An arginine on a β-strand marked the site addressed here on the 3-phytase from Klebsiella, an enzyme that removes phosphate from phytate. The neighbouring strand residues, a hydrophobic helical surface and several loops completed it.

Target sequence: MAHDTNIAMVRTLMNFSWQLPGYSRGNIPPGSSLVLERWRNAKSGERYLRVYFQAQGLDDLRRLQTPDAQHPMLRQEWHQPGCRQTDVGTLCPFQAAITALGQRIDRSSAPAVAMVLP

Starting sequence of the 93-residue minibinder: MSFREIVRLLLSHPGPLTIVQVLAPSPEHAERLYRRARERLPGRLARIGWEVEIRREPGAPPFYLILRRPGGRPATRRDARRLMRVIFSVLRQ

All structures and statements about binding below came from computation, and none from experiment. In the starting model, the binder's first strand paired with the target backbone from Ser32 to Arg38. Its first helix lay against target Phe94, Ile98, Leu101 and Ile105, while its third helix reached from target Trp39 to Pro67. Each round applied changes to the best binder so far, called the parent sequence.

Round 1, M1S/V20Y/V22L, was predicted to destabilize the complex severely. No reliable binding arrangement emerged. In the parent, binder Met1 had made a backbone hydrogen bond to target Asn6, Val20 had rested on target Val35, and Val22 had grazed target Ser32 and Ser33. Larger side chains may have crowded the paired strands.

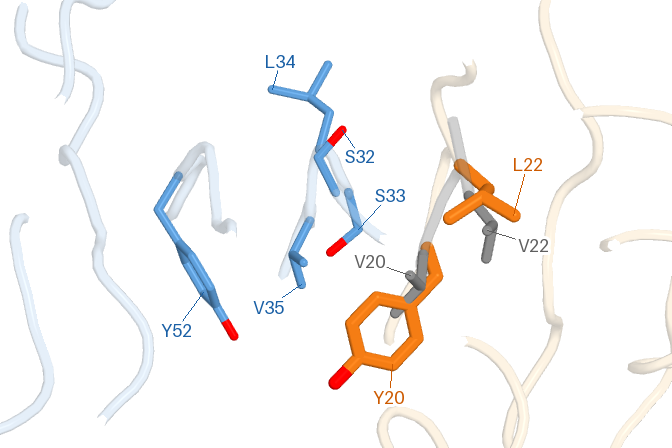
V20Y and V22L near target Ser32, Ser33, Leu34, Val35 and Tyr52, with old side chains gray, new ones orange and target residues blue. Only one of the repeated predictions is pictured each time, with dashes for its possible hydrogen bonds; the description keeps to bonds found in a majority of the models.

In round 2, R4K/Q21D scored far below the parent sequence. Binder Arg4 had only brushed target Ala112 and Met115, whereas Gln21 had paired through its backbone with target Leu34. The variant could not be placed with confidence. Aspartate favors strands poorly and may have disturbed that pairing.

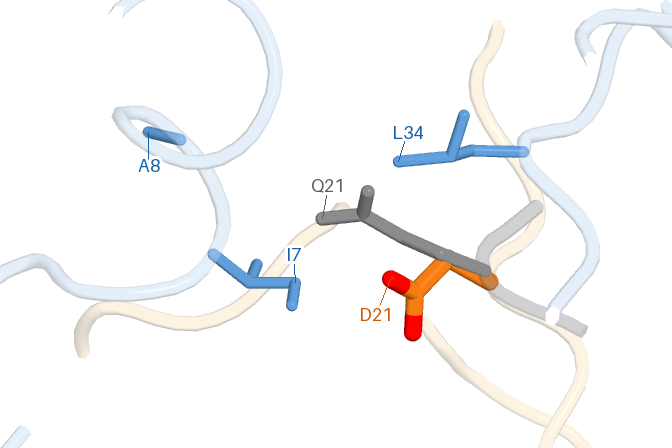
Q21D, overlaid on the parent's pose, near target Ile7, Ala8 and Leu34.

With R4L/H13D/I19W in round 3, predicted binding was sharply reduced. The binder's His13 and Ile19 had formed backbone hydrogen bonds with target Arg38 and Leu36, respectively. Such bonds need no particular side chain, but a bulky tryptophan could distort the strand supporting them. Without a dependable model, the cause remained open.

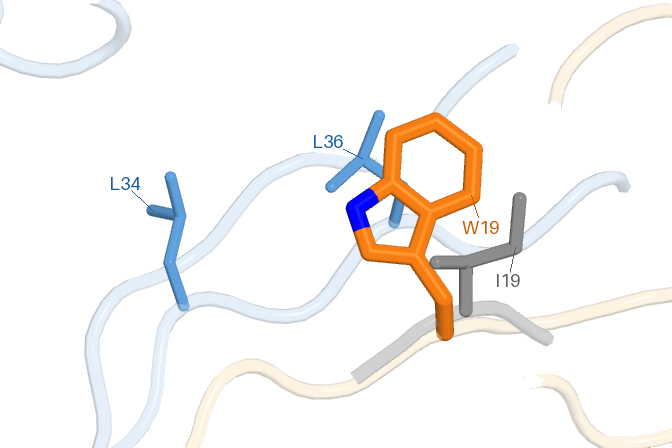
I19W, overlaid on the parent's pose, beside target Leu34 and Leu36.

Round 4 introduced S2A/R8K/A24T, and the modelled interaction became much weaker. The binding arrangement was left uncertain. Binder Ser2 had lightly touched target Asp4 and Asn6, Ala24 had skimmed target Ile28, and Arg8 had lacked a steady partner. These sparse contacts did not explain the loss.

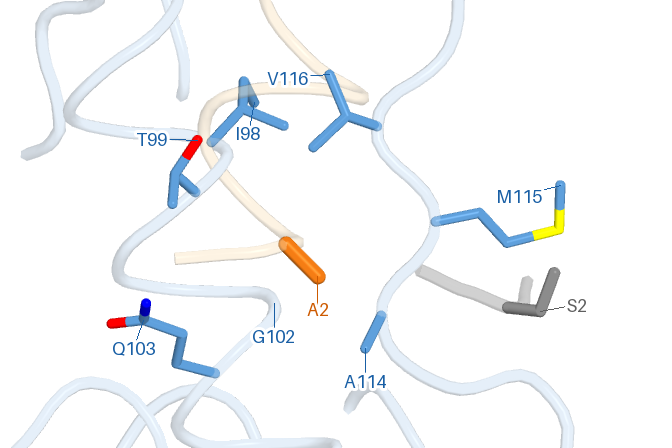
S2A, overlaid on the parent's pose, with target Ile98, Gly102, Gln103 and Met115.

F3N/T76A/R85G, in round 5, left predicted binding essentially unchanged, and the parent was kept. Binder Phe3 had covered target Ile98, Leu101, Gly102 and Ile105, whereas asparagine met only Gln103. Positions 76 and 85 made little or no contact. The binder shifted, and its Arg92 lost hydrogen bonds to target Gln56 and Asp60. New packing of binder Val7 on target Leu101, and of Leu10 on target Leu49 and Ile98, may have compensated.

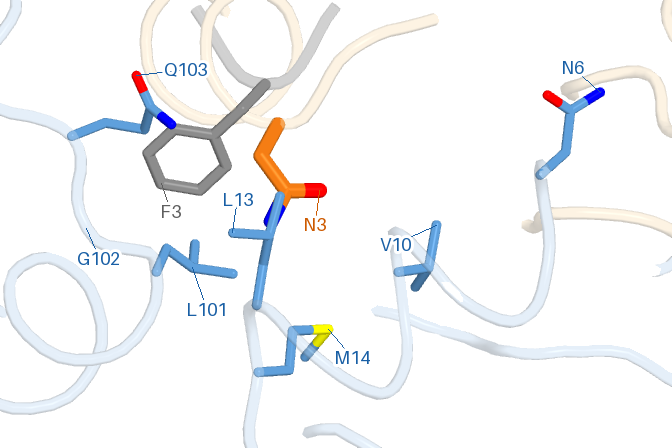
F3N with target Val10, Leu13, Met14, Leu101, Gly102 and Gln103.

Round 6, L10F/L23K/E57P, was predicted to weaken binding. Phenylalanine at binder position 10 retained target Phe94 and Arg38 and added Leu36, Glu37 and Leu49. Lys23 kept the strand pairing and target Ile28 but exchanged Ser33 and Phe53 for Ile7, bringing a charge near nonpolar side chains. Position 57 stayed clear of the target, and binder Arg92 lost target Gln56. Broader packing at one position thus did not guarantee a better prediction.

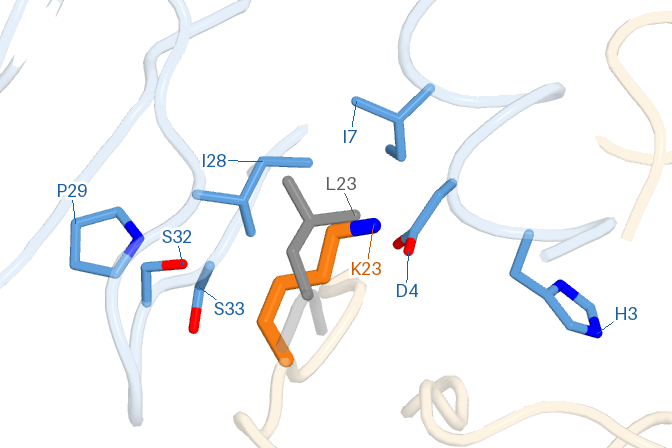
L23K among target Ile7, Ile28, Pro29, Ser32 and Ser33.

The round 7 variant, L11V/L23A/R92F, scored well below its parent, by a wide margin. Binder Val11 still met target Phe94, but Ala23 lost the leucine's packing and kept only the backbone pairing with target Ser32. Phe92 traded the arginine's hydrogen bonds around target Gln56 for contacts with Gly31, Thr66, Pro67 and Met73. The binder also moved. Lost nonpolar cover at the strand's end plausibly contributed.

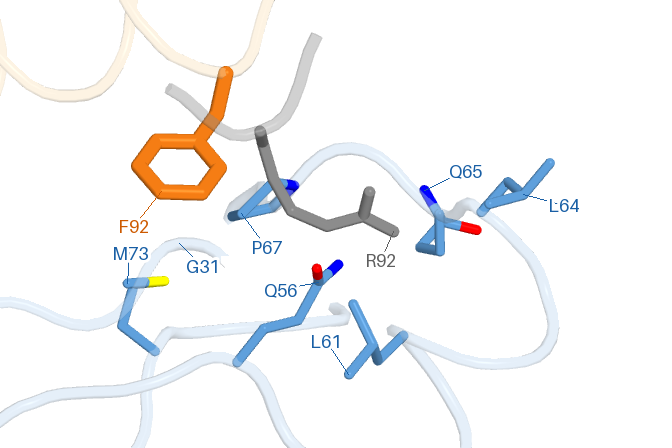
R92F with target Gly31, Gln56, Leu61, Pro67 and Met73.

Predicted binding was reduced by S2A/V7A/L33V in round 8. Binder Val7, in the first helix, had packed against target Ile98 and Leu117, while alanine made no lasting contact. Faint contacts at binder positions 2 and 33 vanished too, and in the shifted complex binder Phe3 left target Ile98 and Gly102. Alanine was probably too short for this hydrophobic surface.

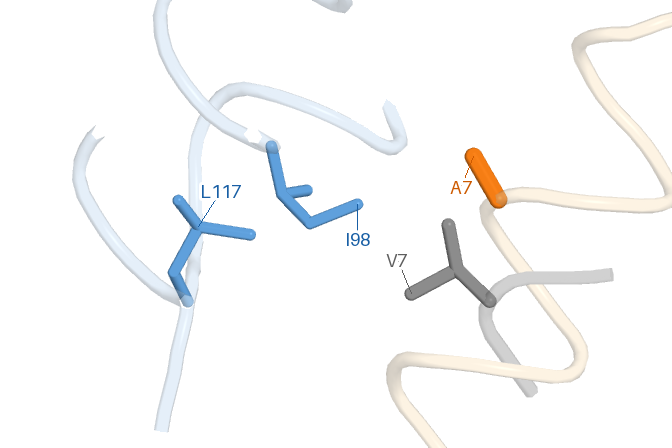
V7A beside target Ile98 and Leu117.

Round 9 tested R4D/L10I/P25V, which was predicted to weaken binding greatly. No convincing complex was obtained. Binder Leu10 had linked target Phe94 and Arg38, and Pro25 had lain against target Pro30. A β-branched residue in the helix, a less rigid loop or the charge reversal at position 4 could each have been responsible.

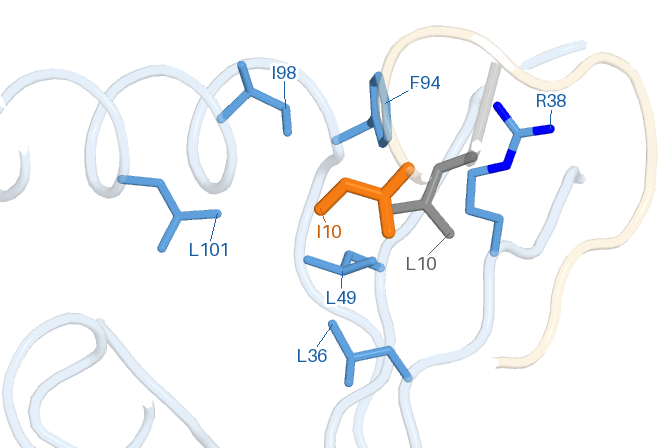
L10I among target Leu36, Arg38, Leu49, Phe94, Ile98 and Leu101.

In round 10, Y64E/F88L/Q93M made the modelled interaction far weaker. Binder Phe88, in the third helix, had packed on target Ser33, Gln54 and Met73. Tyr64 had just reached target Asn6 and Ile7, and Gln93 had no regular partner. Removing the aromatic rings might have harmed the interface or the fold, but the placement was too uncertain to tell.

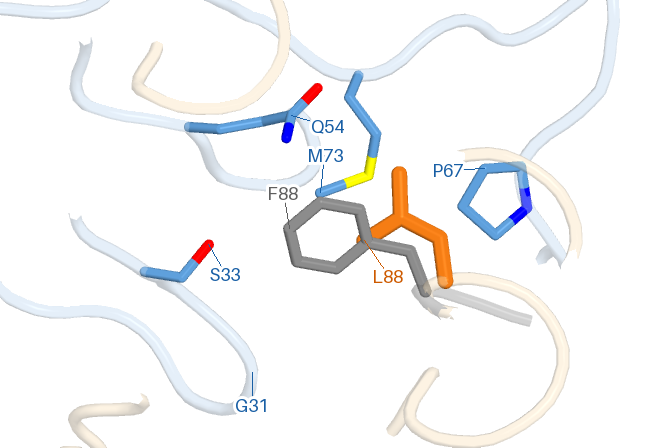
F88L, overlaid on the parent's pose, near target Ser33, Gln54, Pro67 and Met73.

R4Y/H13V/P58F was predicted to destabilize the complex markedly in round 11. Again there was no trustworthy model. Of these binder positions, only 13 had been firmly engaged, through its backbone bond to target Arg38. Valine may have constrained that loop unfavorably, although the other changes could not be excluded.

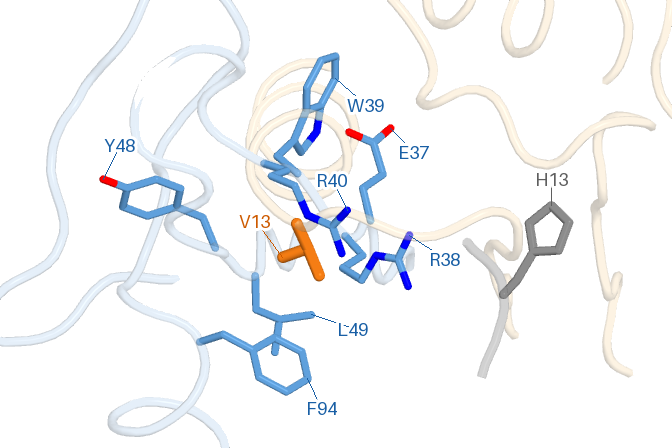
H13V, overlaid on the parent's pose, near target Glu37, Arg38, Trp39 and Phe94.

Round 12, R8E/I19M, also scored far below the parent sequence. Binder Arg8 had been free of steady contacts, and Ile19 had paired with target Leu36. The variant found no well-defined position. Isoleucine's preference for strands may have mattered, or the charge reversal may have affected the binder's helix.

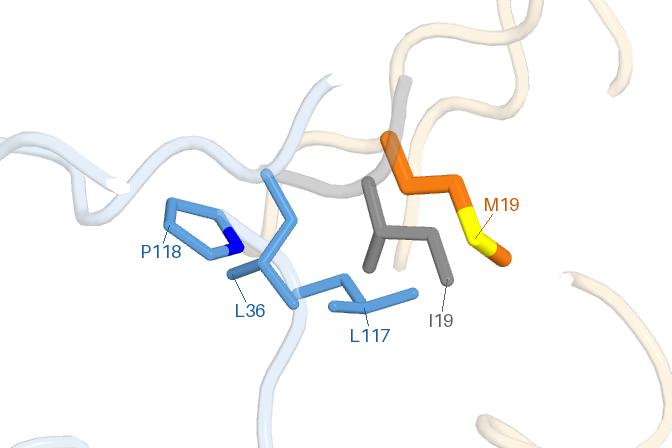
I19M with target Leu36, Leu117 and Pro118.

V7L/P62E, in round 13, was predicted to strengthen binding and became the parent sequence. Binder Leu7 packed on target Leu101 and Ile105 in place of Ile98 and Leu117, while Glu62 came just within reach of target Asn6. Binder Leu10 and Leu11 took up target Ile98 as Phe3 left it, and Arg4 gained target Ile105. The longer, helix-favoring leucine apparently seated the helix better, though its effect was not isolated.

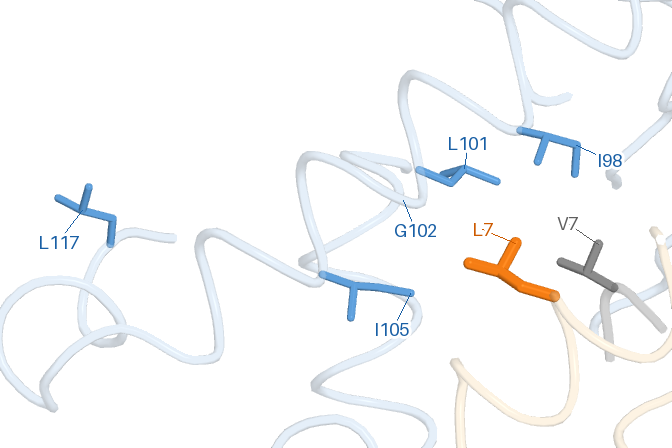
V7L against target Ile98, Leu101, Gly102, Ile105 and Leu117.

Predicted binding improved with T18R/Q21M/L23I in round 14, and all three changes were carried forward. Where threonine had simply packed on target Glu37, binder Arg18 added a salt bridge to it, contact with Trp39 and a hydrogen bond to the Arg38 backbone. Binder Met21 and Ile23 both reached target Ile7, and Ile23 extended the backbone pairing to target Gly31. Charge complementarity and added nonpolar cover were both plausible sources of the gain.

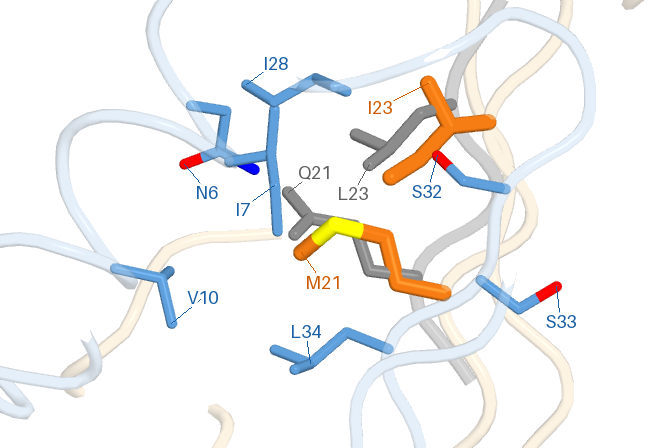
L23I and Q21M with target Ile7, Val10, Ile28, Ser32 and Leu34.

In round 15, H13D/I19W/M84H was predicted to weaken binding substantially. Binder Asp13 and Trp19 preserved their predecessors' contacts with target Arg38 and Leu36, and position 84 merely swapped light contacts with target Val35 and Tyr52 for Gln54 and Arg75. The contacts offered no explanation. The recurrence of H13D/I19W from round 3 cast suspicion on that pair without separating its members.

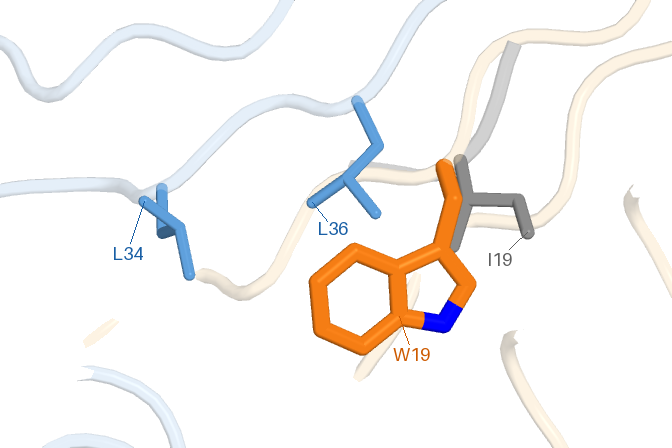
I19W next to target Leu34 and Leu36.

Round 16, I23H/E62S/F88Y, scored about level with the parent sequence, which was retained. Binder His23 maintained the strand pairing and target Ile28 but lost Ile7, and Ser62 gave up the hydrogen bond that Glu62 had by then formed with target Asn6. Binder Tyr88 gained hydrogen bonds to target Ser33 and Gln54, and the binder's N-terminus bonded to target Thr5. Gains and losses may have cancelled.

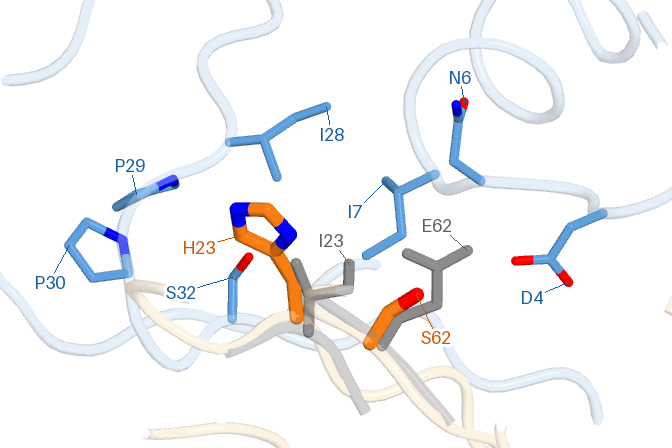
I23H and E62S near target Asp4, Asn6, Ile7, Ile28 and Ser32.

The modelled interaction weakened with L7V/E57F/R92W in round 17. Returning binder position 7 to valine removed the packing on target Leu101 and Ile105, leaving a glancing contact with Ile98. Binder Phe57 newly met target Met1 and Ala2, and Trp92 added target Gly31 and Pro67 to the arginine's partner, Thr66. Together with rounds 8 and 13, this suggested that position 7 benefited from leucine's reach.

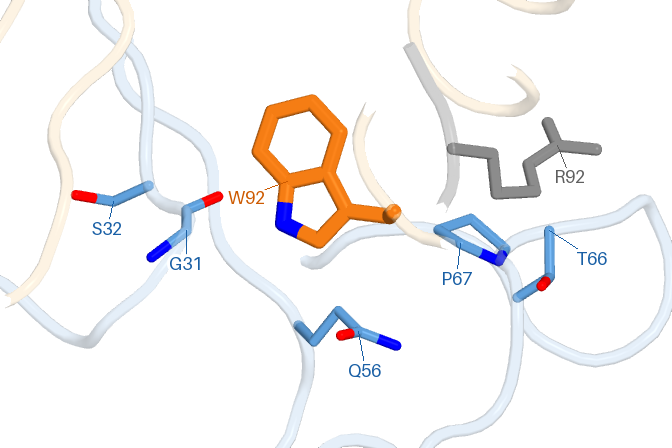
R92W with target Gly31, Ser32, Gln56, Thr66 and Pro67.

Round 18, L7K/L10E/E57P, was predicted to destabilize the complex profoundly. No credible arrangement remained. Binder Leu7 and Leu10 had together covered target Leu49, Phe94, Ile98, Leu101 and Ile105, whereas Glu57 had stayed off the interface. Burying charges against so nonpolar a surface would be costly, which was the likeliest explanation.

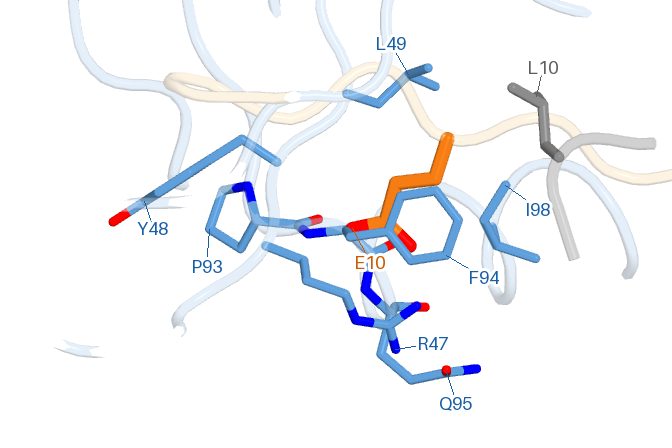
L10E, overlaid on the parent's pose, near target Arg47, Leu49, Phe94 and Ile98.

H13A/L17I/F63V, in round 19, was predicted to stabilize the complex and was adopted. Binder Ala13 and Ile17 kept the existing contacts with target Arg38, and position 63 remained away from the target. Elsewhere, binder Ile6 and Leu10 gained target Leu36 and Leu11 gained a backbone bond to target Arg38, while some packing on target Leu49 and Ile98 was lost. The benefit seemed indirect, perhaps a small resettling of helix against strand.

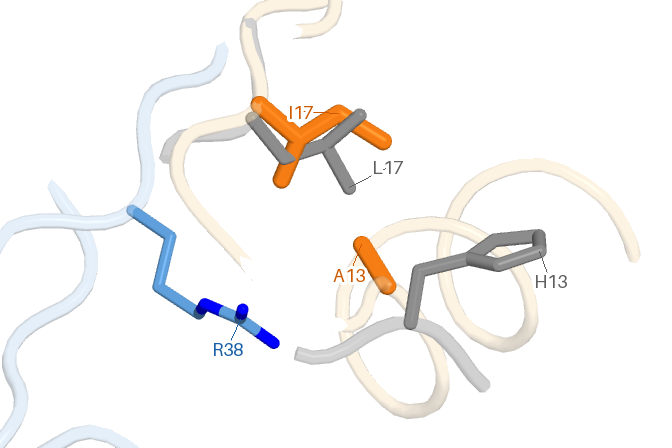
L17I and H13A around target Arg38.

The round 19 design was the best overall. It combined V7L/P62E, T18R/Q21M/L23I and H13A/L17I/F63V, scored far above the starting sequence and had a confidently predicted interface.

Final sequence: MSFREILRLLLSAPGPIRIVMVIAPSPEHAERLYRRARERLPGRLARIGWEVEIRREPGAPEVYLILRRPGGRPATRRDARRLMRVIFSVLRQ

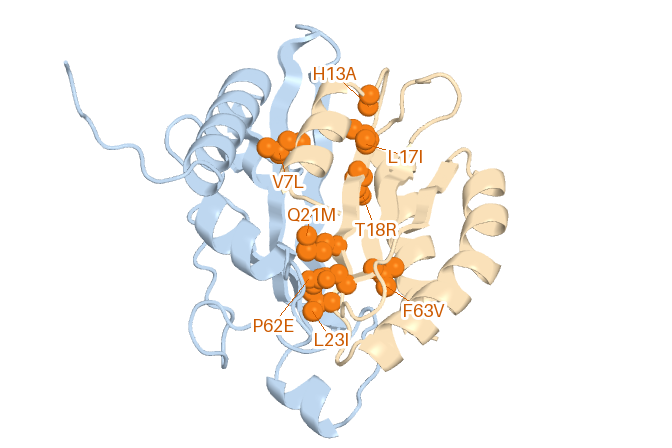
The final complex, with the target pale blue, the binder pale orange and side chains that differ from the start shown as orange spheres.

The predictions favored a binder strand paired with the target from Gly31 to Arg38, with backbone bonds from binder positions 10, 11, 13, 15 and 17 converging on target Arg38. Alanine sufficed at position 13. Along the strand, the preferred design carried β-branched residues at 17, 19 and 20, arginine at 18 opposite target Glu37, and methionine at 21 and isoleucine at 23 against target Ile7, although a variant with histidine at 23 was tolerated. In the first helix, the models favored leucines at 7 and 10 for target Leu36, Phe94, Leu101 and Ile105. At the margins, binder Arg4 and Arg77 formed salt bridges with target Asp106 and Asp87, and position 88 accommodated either phenylalanine or tyrosine.

The predictions disfavored variants with charges at binder positions 7 and 10, short side chains at 7, alanine or lysine at 23, aspartate at 21, aromatic residues at 92, or replacements of Arg4, Leu10 or Ile19. Because every round combined changes, these preferences remained inferences about individual positions.